Q: A phenylalanine on one of the target's helices lies against both CDR1 and CDR3 of a nanobody. What are these proteins?

A: The target is an EthD domain-containing protein from Verruconis gallopava, possibly just one domain of it. Every structure and binding outcome here is a computed estimate, and none has been measured.

Q: I'll number both chains sequentially, without an antibody scheme.

Target: MTVTVTVLYPPGKFDLDYYLNKHIPLVAKVWGPKGMKDWRVVKNGPGPDGADAPYQIACVITFDSAESLQAALTDPGSKEVFEDPKNYTDEVSRKAIFLAGETVASG

Starting nanobody: QVQLQESGGGLVQPGGSLRLSCAASGDTSNILLMGWYRQSPGKQRELVATIIINGFTTHVYSVKGRFTISRENAKNAWYLQMNSLKPEDTGVYYCHARPAFEESSWGQGTQVTVSS

The two are predicted to dock like this:
């Protein structure tokens, strides 16, 4: 059973080039061997009233199993993954929300 | 930053039970994984059990069926119920929290001794 982690970044400074070209490759290097299958990054536009999206960037990461996610979260290399956001966020946008769930359907 | 405090350790006979408690305080909003580790005399600290933010649990093979990790979100606490204790379970038990964007947090440890 696959497990998903969704990371939601609120508005603020966000260096998308660094995120895609440095951070995501780091995540893949550290978590790829721990059962990370794939990822998707979404950049959200303003809402219908013209206001900023409550979360400007979302990343959805899929792991093989809950055991794979556990192994990733306890891996010593994850320290580098979780310290890297200071390089692409400011203090506001770094206050991301993490959600863990199951993929129940896809098309 | 998260601060952790263990309780519930002690001396128990083989076959007995103990319940360890870990209370978390500070910024507990982004704890991704909670767990218990132990360190036996002369050995390295090893994982015992974890619970992930979505409630999924893992237990290492040597404790499956005997130990159960659980959590109480309203109290920012998690527990390790240890049944059918064996002398090889003797050690210092540490609670552990893996928050996002910060270093892991550890408790000070609580001694569990299984001896007749």
């Amino acid at each position: 059973m696959t497990v998903t982690v969704t990371v939601l970044y609120p508005p603020g400074k966000f260096d998308l080039d660094y995120y895609l070209n440095k951070h995501i490759p780091l995540v893949a290097k550290v978590w790829g061997p721990k059962g990370m299958k794939d990822w998707r990054v979404v950049k959200n536009g303003p809402g219908p009233d013209g206001a900023d999206a409550p979360y400007q960037i979302a990343c959805v990461i899929t792991f093989d199993s809950a055991e794979s996610l556990q192994a990733a979260l306890t891996d010593p290399g994850s320290k580098e993954v979780f310290e890297d956001p200071k390089n692409y966020t400011d203090e506001v946008s770094r206050k991301a929300i993490f959600l863990a769930g199951e993929t129940v359907a896809s098309g | 930053q998260v601060q952790l405090q263990e309780s519930g350790g002690g001396l128990v006979q083989p076959g007995g039970s103990l319940r360890l408690s870990c209370a978390a305080s500070g910024d507990t909003s982004n704890i991704l994984l909670m767990g218990w580790y132990r360190q036996s005399p002369g050995k390295q600290r090893e994982l015992v059990a974890t619970i992930i933010i979505n409630g999924f649990t893992t237990h290492v093979y040597s404790v499956k069926g005997r130990f159960t990790i659980s959590r109480e979100n309203a109290k920012n606490a998690w527990y390790l119920q240890m049944n059918s204790l064996k002398p090889e379970d003797t050690g210092v038990y540490y609670c552990h929290a893996r928050p996002a964007f910060e270093e892991s947090s550890w408790g000070q440890g609580t001694q569990v001794t299984v001896s007749s």

Take the binder replacements L32Y, F56Y and A100G. Leu32 touches target Leu73, Phe82 and Phe98; Phe56, target Ala66 and Glu67; and Ala100, both target phenylalanines. Does the design gain or lose predicted affinity?

A: It loses a great deal. Tyr56 hydrogen-bonds to target Glu102, but Tyr32 and Gly100 both leave target Phe82, probably weakening the hydrophobic packing.

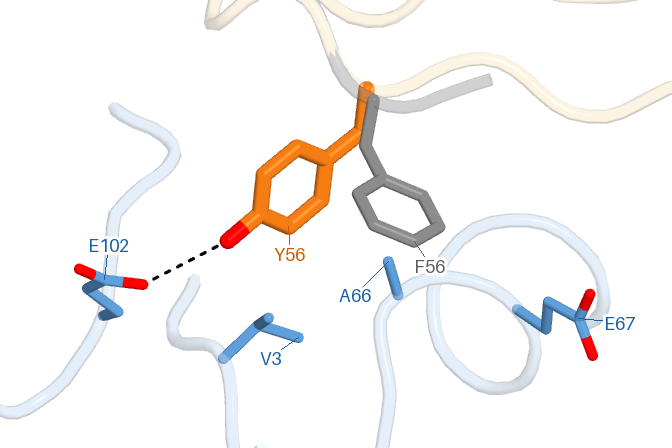
F56Y beside target Ala66, Glu67 and Glu102, with the old side chain gray, the new one orange and target residues blue. Dashes in these pictures mark polar contacts in a single prediction; some don't hold up in repeat predictions, and the text doesn't count them.

Q: Next, L33H, N54L and E103T. Leu33 meets target Gln70, Leu73 and Thr74, Asn54 meets target Ala100, and Glu103 forms a salt bridge with target Lys79. Is predicted binding lost?

A: Yes, it declines sharply. No reliable complex emerges, so contacts can't explain why.

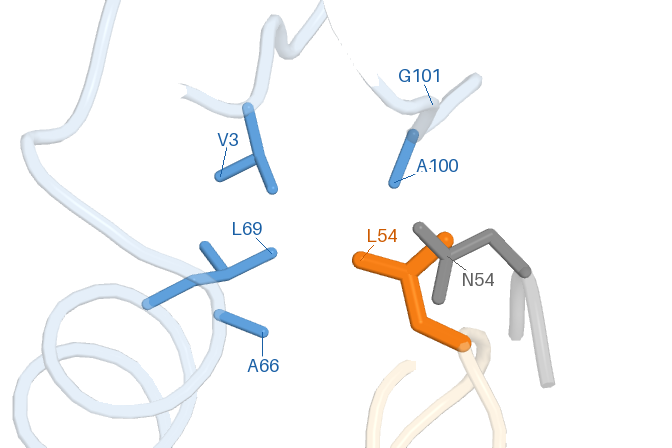
N54L near target Ala66, Leu69 and Ala100.

Q: Consider L33E, I52V, F101W and E103K. Besides Leu33 and Glu103, these alter Ile52, on target Leu69 and Gln70, and Phe101, among target Phe82, Pro85, Arg94, Ala96 and Phe98. Which way does modelled binding move?

A: Steeply downward, with the docking again uncertain. A charge beside target Leu73 could be costly, but that is conjecture.

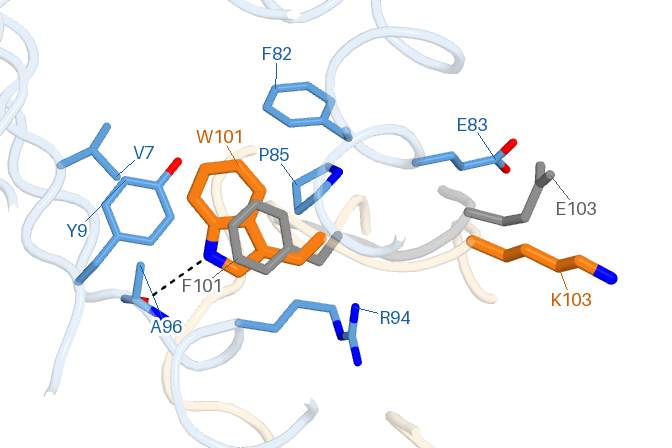
F101W and E103K near target Phe82, Glu83 and Arg94.

Q: L32G, I52M and R98K change Leu32, Ile52 and Arg98, which lies against target Leu73 and Phe82. True or false: they favor predicted binding.

A: False; they strongly disfavor it. The placement is unreliable, though glycine plainly cannot supply leucine's hydrophobic surface.

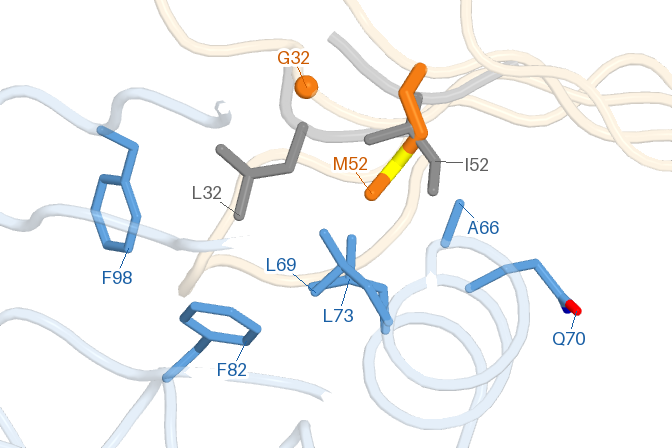
I52M and L32G, overlaid on the earlier pose, near target Leu69, Leu73 and Phe82.

Q: L33Y and E103V replace the leucine on the target's Gln70 helix and the partner of target Lys79. Is affinity expected to rise or fall?

A: It falls far. Tyr33 keeps target Leu73 and Thr74, but the salt bridge goes and binder Phe101 leaves target Phe82. Either loss might contribute.

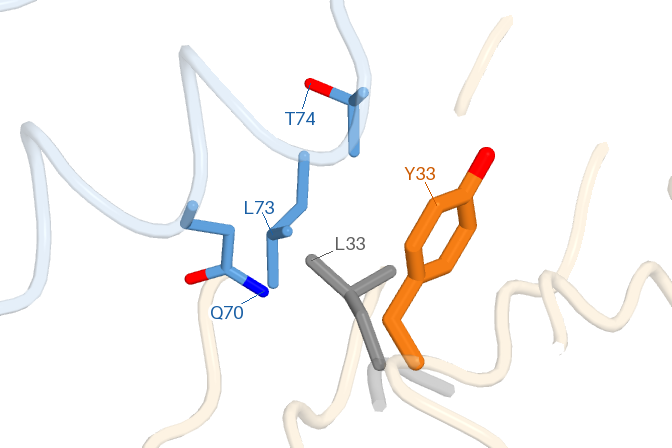
L33Y beside target Gln70, Leu73 and Thr74.

Q: Ile52 rests on target Leu69 and Gln70, and Ile53 on target Leu99 and Ala100. Is modelled binding lost with I52T and I53L?

A: Yes, heavily. Leu53 keeps its partners, while Thr52 only grazes target Leu69, suggesting that position 52 needs more nonpolar bulk.

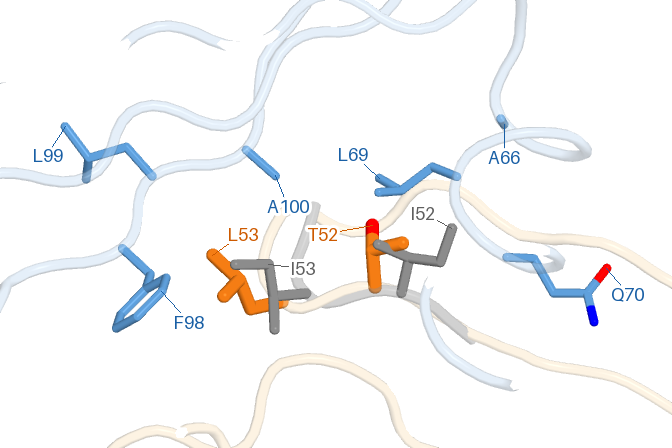
I53L and I52T near target Leu69, Gln70 and Ala100.

Q: Now I53F, N54I and F56N. Ile53 and Asn54 touch target Ala100, and Phe56 touches target Ala66 and Glu67. In which direction does predicted binding go?

A: Upward, making this the best design so far. Phe53 reaches target Leu73, Ile54 covers target Ala66 and Leu69, and Asn56 and Thr50 hydrogen-bond to target Gln70. CDR2 seems better matched to the helix's nonpolar and polar parts, though the credit is shared.

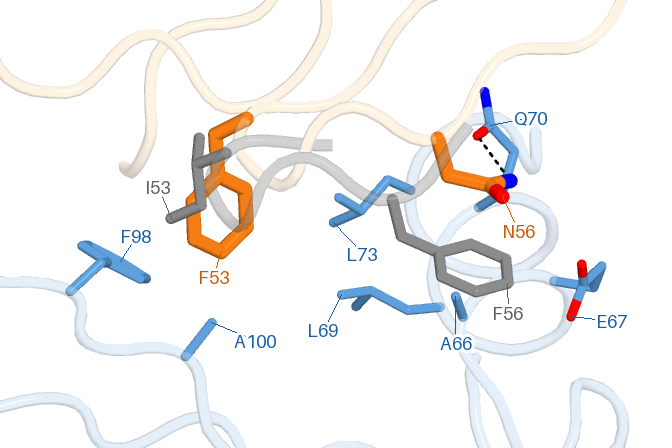
F56N and I53F near target Ala66, Gln70 and Leu73.

Q: On that design, Asn56 bonds to target Gln70, and Phe101 contacts target Tyr9, Pro85, Arg94, Ala96 and Phe98. True or false: N56D and F101K help in the model.

A: False; they hurt badly. Asp56 has no stable partner and Lys101 merely brushes target Phe82. Charge may suit neither spot, given target Glu67 and Arg94 nearby.

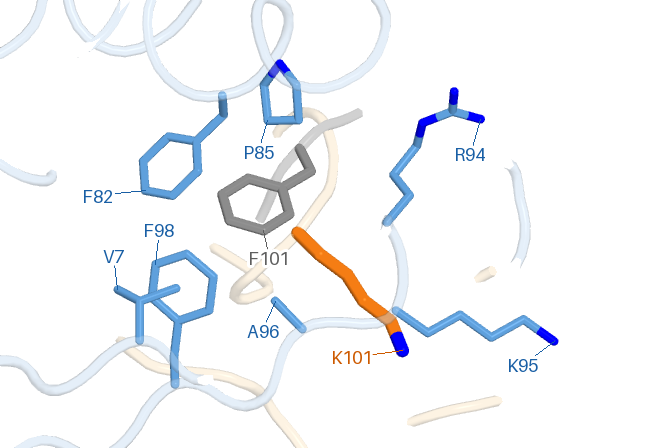
F101K near target Phe82, Pro85 and Arg94.

Q: Try I52N, I54L, R98T and F101Y. Ile52 and Ile54 share target Leu69, Arg98 touches target Lys79 and Phe82, and Phe101 sits by target Tyr9. Does predicted affinity grow or shrink?

A: It shrinks greatly. Asn52 bonds to target Gln70, but both CDR2 replacements abandon target Leu69, and Tyr101 loses target Tyr9 and Phe98. The new bond apparently can't repay the lost packing.

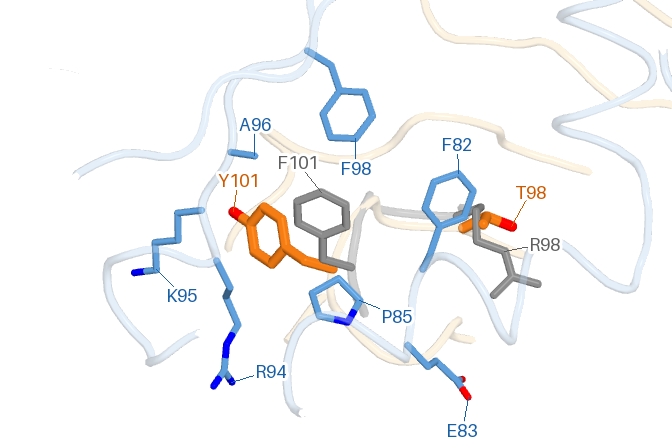
F101Y and R98T near target Phe82, Arg94 and Phe98.

Q: Is computed binding lost with L32V, I51T and R98K? Leu32 spans target Leu73, Phe82 and Phe98, Ile51 skims target Gln70, and Arg98 meets target Lys79 and Phe82.

A: Yes, it declines. The nanobody shifts, Val32 retains only target Phe98, and Lys98 only target Phe82. Shorter side chains may lack the reach.

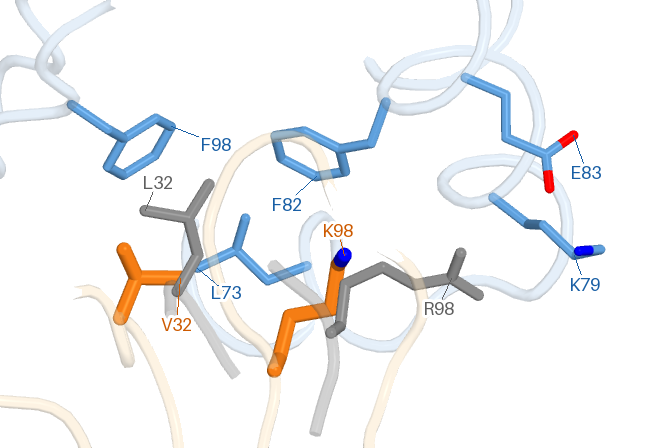
L32V and R98K near target Leu73, Phe82 and Phe98.

Q: L32F and F101L swap two residues that both touch target Phe98. Which way does the binding prediction move?

A: Downward. Phe32 keeps leucine's partners, but Leu101 loses target Tyr9, Ala96 and a backbone bond to target Phe82, so it may fit less well.

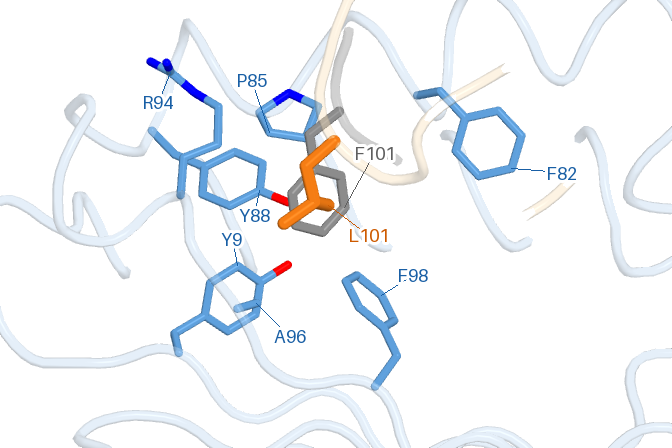
F101L near target Tyr9, Pro85 and Phe98.

Q: Thr57 has a backbone hydrogen bond with target Gln70, and Glu103 sits near the like-charged target Glu83. True or false: T57Q and E103R favor modelled binding.

A: False; it stays about level, and neither is kept. Arg103 forms a salt bridge with target Glu83 but approaches target Lys79, and the Gln70 bond goes. The effects may cancel.

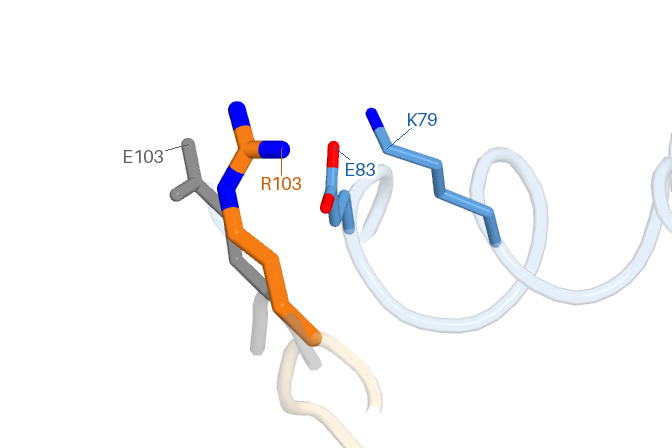
E103R with target Lys79 and Glu83.

Q: What about L32E, F53Y and E103Y? Leu32 and Phe53 share target Leu73, and Glu103 touches target Glu83. Is affinity predicted to gain or lose?

A: It loses substantially. Tyr103 stays on target Glu83, but Glu32 and Tyr53 both leave target Leu73. Added polarity probably suits that greasy patch poorly.

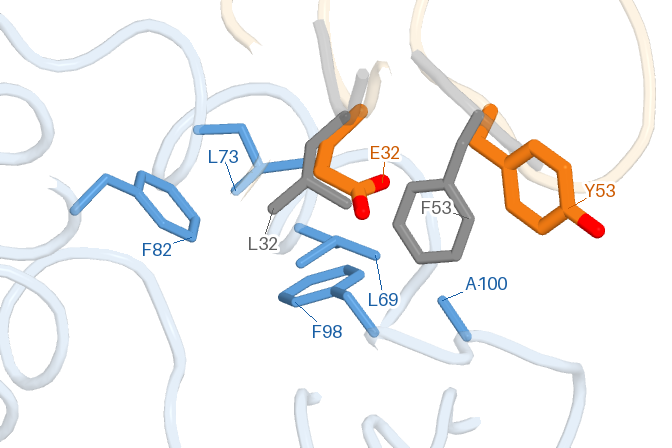
L32E and F53Y near target Leu73, Phe82 and Phe98.

Q: L32H, I51L and R98D alter Leu32 and Arg98, both on target Phe82, and Ile51, just reaching target Gln70. Is predicted binding lost?

A: Yes, severely. His32 bonds to the backbone of target Phe98, but Asp98 makes only glancing contact and CDR2 slips off target Leu73. Lost packing is again a plausible cause.

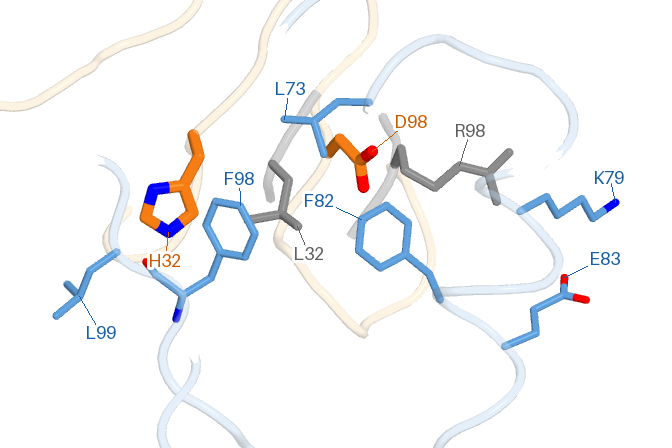
L32H and R98D near target Leu73, Phe82 and Phe98.

Q: Take N30R, T58Q, A100G and S104D. Asn30 bonds to the backbone of target Ala96, Thr58 touches target Gln70, binder Ala100 touches target Phe98, and Ser104 has no steady partner. What is the predicted direction?

A: Upward, and all four carry forward. Arg30 lies against target Lys95 despite their like charges, Gln58 stays on target Gln70, Gly100 makes little contact and Asp104 nothing stable. Thr50 gains a bond to target Thr74 and Phe101 reaches target Val7, but the contacts offer no clear explanation.

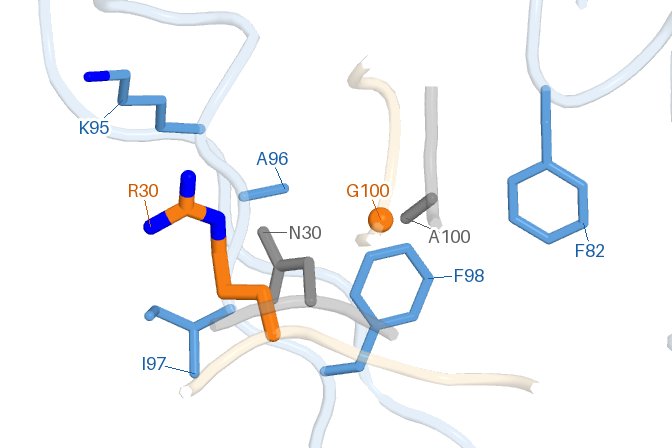
N30R and A100G near target Phe82, Lys95 and Phe98.

Q: Now Arg30 touches target Lys95, Leu32 and Arg98 touch target Phe82, and Asn56 bonds to target Gln70. True or false: R30V, L32Y, N56Y and R98Y improve expected binding.

A: False; it is far weaker. Val30 loses contact, Tyr32 and Tyr98 leave target Phe82, and Tyr56 packs without the hydrogen bond. Extra aromatic bulk seems a poor substitute.

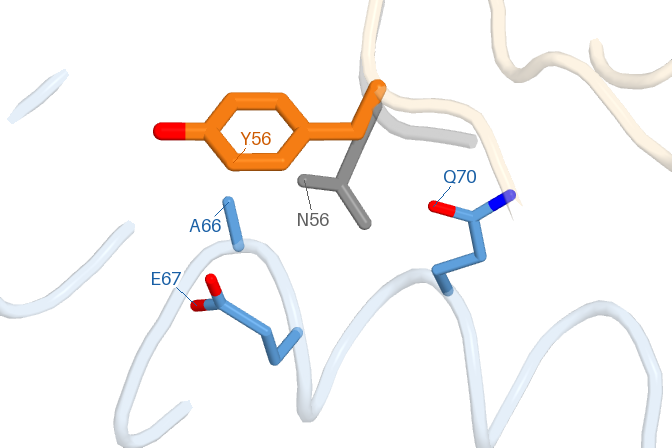
N56Y beside target Ala66, Glu67 and Gln70.

Q: Ile54 covers target Ala66 and Leu69, while Asn56 and Gln58 meet target Gln70. Do I54V, N56R and Q58Y gain or lose modelled affinity?

A: They lose it. Arg56 and Tyr58 still touch target Gln70, but position 56's hydrogen bond disappears and Val54 leaves the helix. Both changes could matter.

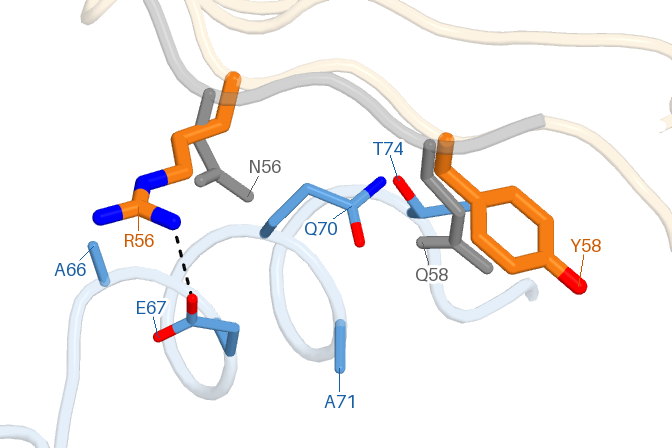
N56R and Q58Y near target Ala66, Glu67 and Gln70.

Q: Phe101 nestles among target Val7, Tyr9, Phe82, Pro85, Arg94, Ala96 and Phe98, while binder Glu102 grazes target Lys95. Is predicted binding lost with F101Q and E102F?

A: No, it's gained, giving a new best design so far. Gln101 keeps much of the packing and hydrogen-bonds to target Tyr9. Phe102 lies against target Arg94 and Lys95 and bonds backbone to backbone with target Phe82. Together they seem to suit this partly polar pocket and its rim.

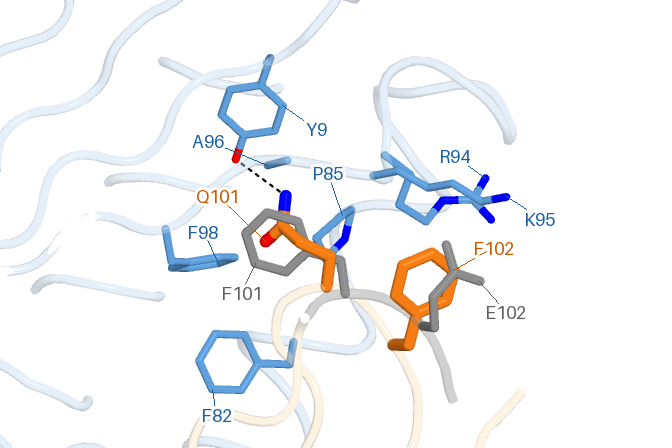
F101Q and E102F near target Tyr9, Phe82, Arg94 and Lys95.

Q: Thr50 and Asn56 both hydrogen-bond to target Gln70. With T50V and N56A, where does computed binding go?

A: Downward. Val50 and Ala56 still touch it, but the bonds vanish, as does Thr57's. That suggests this glutamine needs polar partners.

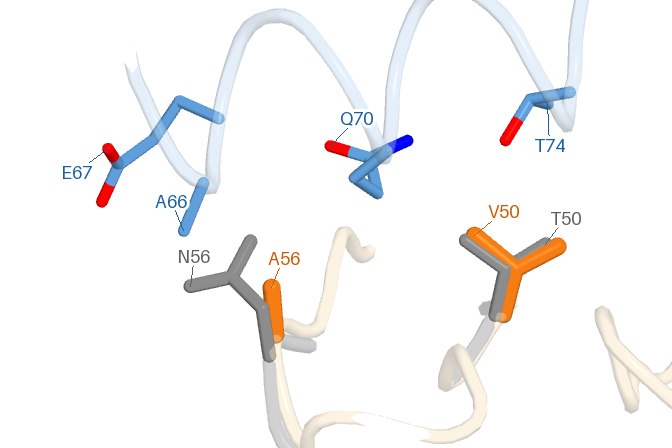
N56A and T50V near target Ala66, Gln70 and Thr74.

Q: Which design is best overall?

A: The one combining N30R, I53F, N54I, F56N, T58Q, A100G, F101Q, E102F and S104D. It is predicted to bind far better than the start, with a confidently modelled interface.

Final nanobody: QVQLQESGGGLVQPGGSLRLSCAASGDTSRILLMGWYRQSPGKQRELVATIIFIGNTQHVYSVKGRFTISRENAKNAWYLQMNSLKPEDTGVYYCHARPGQFEDSWGQGTQVTVSS

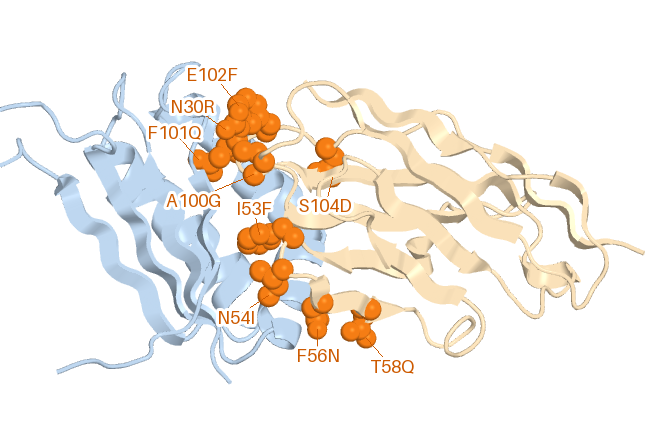
The final complex, with the target pale blue, the binder pale orange and side chains that differ from the start as orange spheres.

Q: What does this target want from a binder?

A: The predictions favor hydrophobic cover from Leu32, Ile52, Phe53 and Ile54 across target Leu69, Leu73, Phe82 and Phe98, with Thr50 and Asn56 hydrogen-bonding to target Gln70. In CDR3 they favor a long Arg98 bonding to the backbone of target Leu73 and Asp75, Gln101 reaching target Tyr9, and Phe102 against target Arg94 and Lys95. They disfavor shrinking or adding polarity to the hydrophobic positions, shortening Arg98, and removing the polar partners of target Gln70. Because replacements came in groups, each single-position preference remains an inference.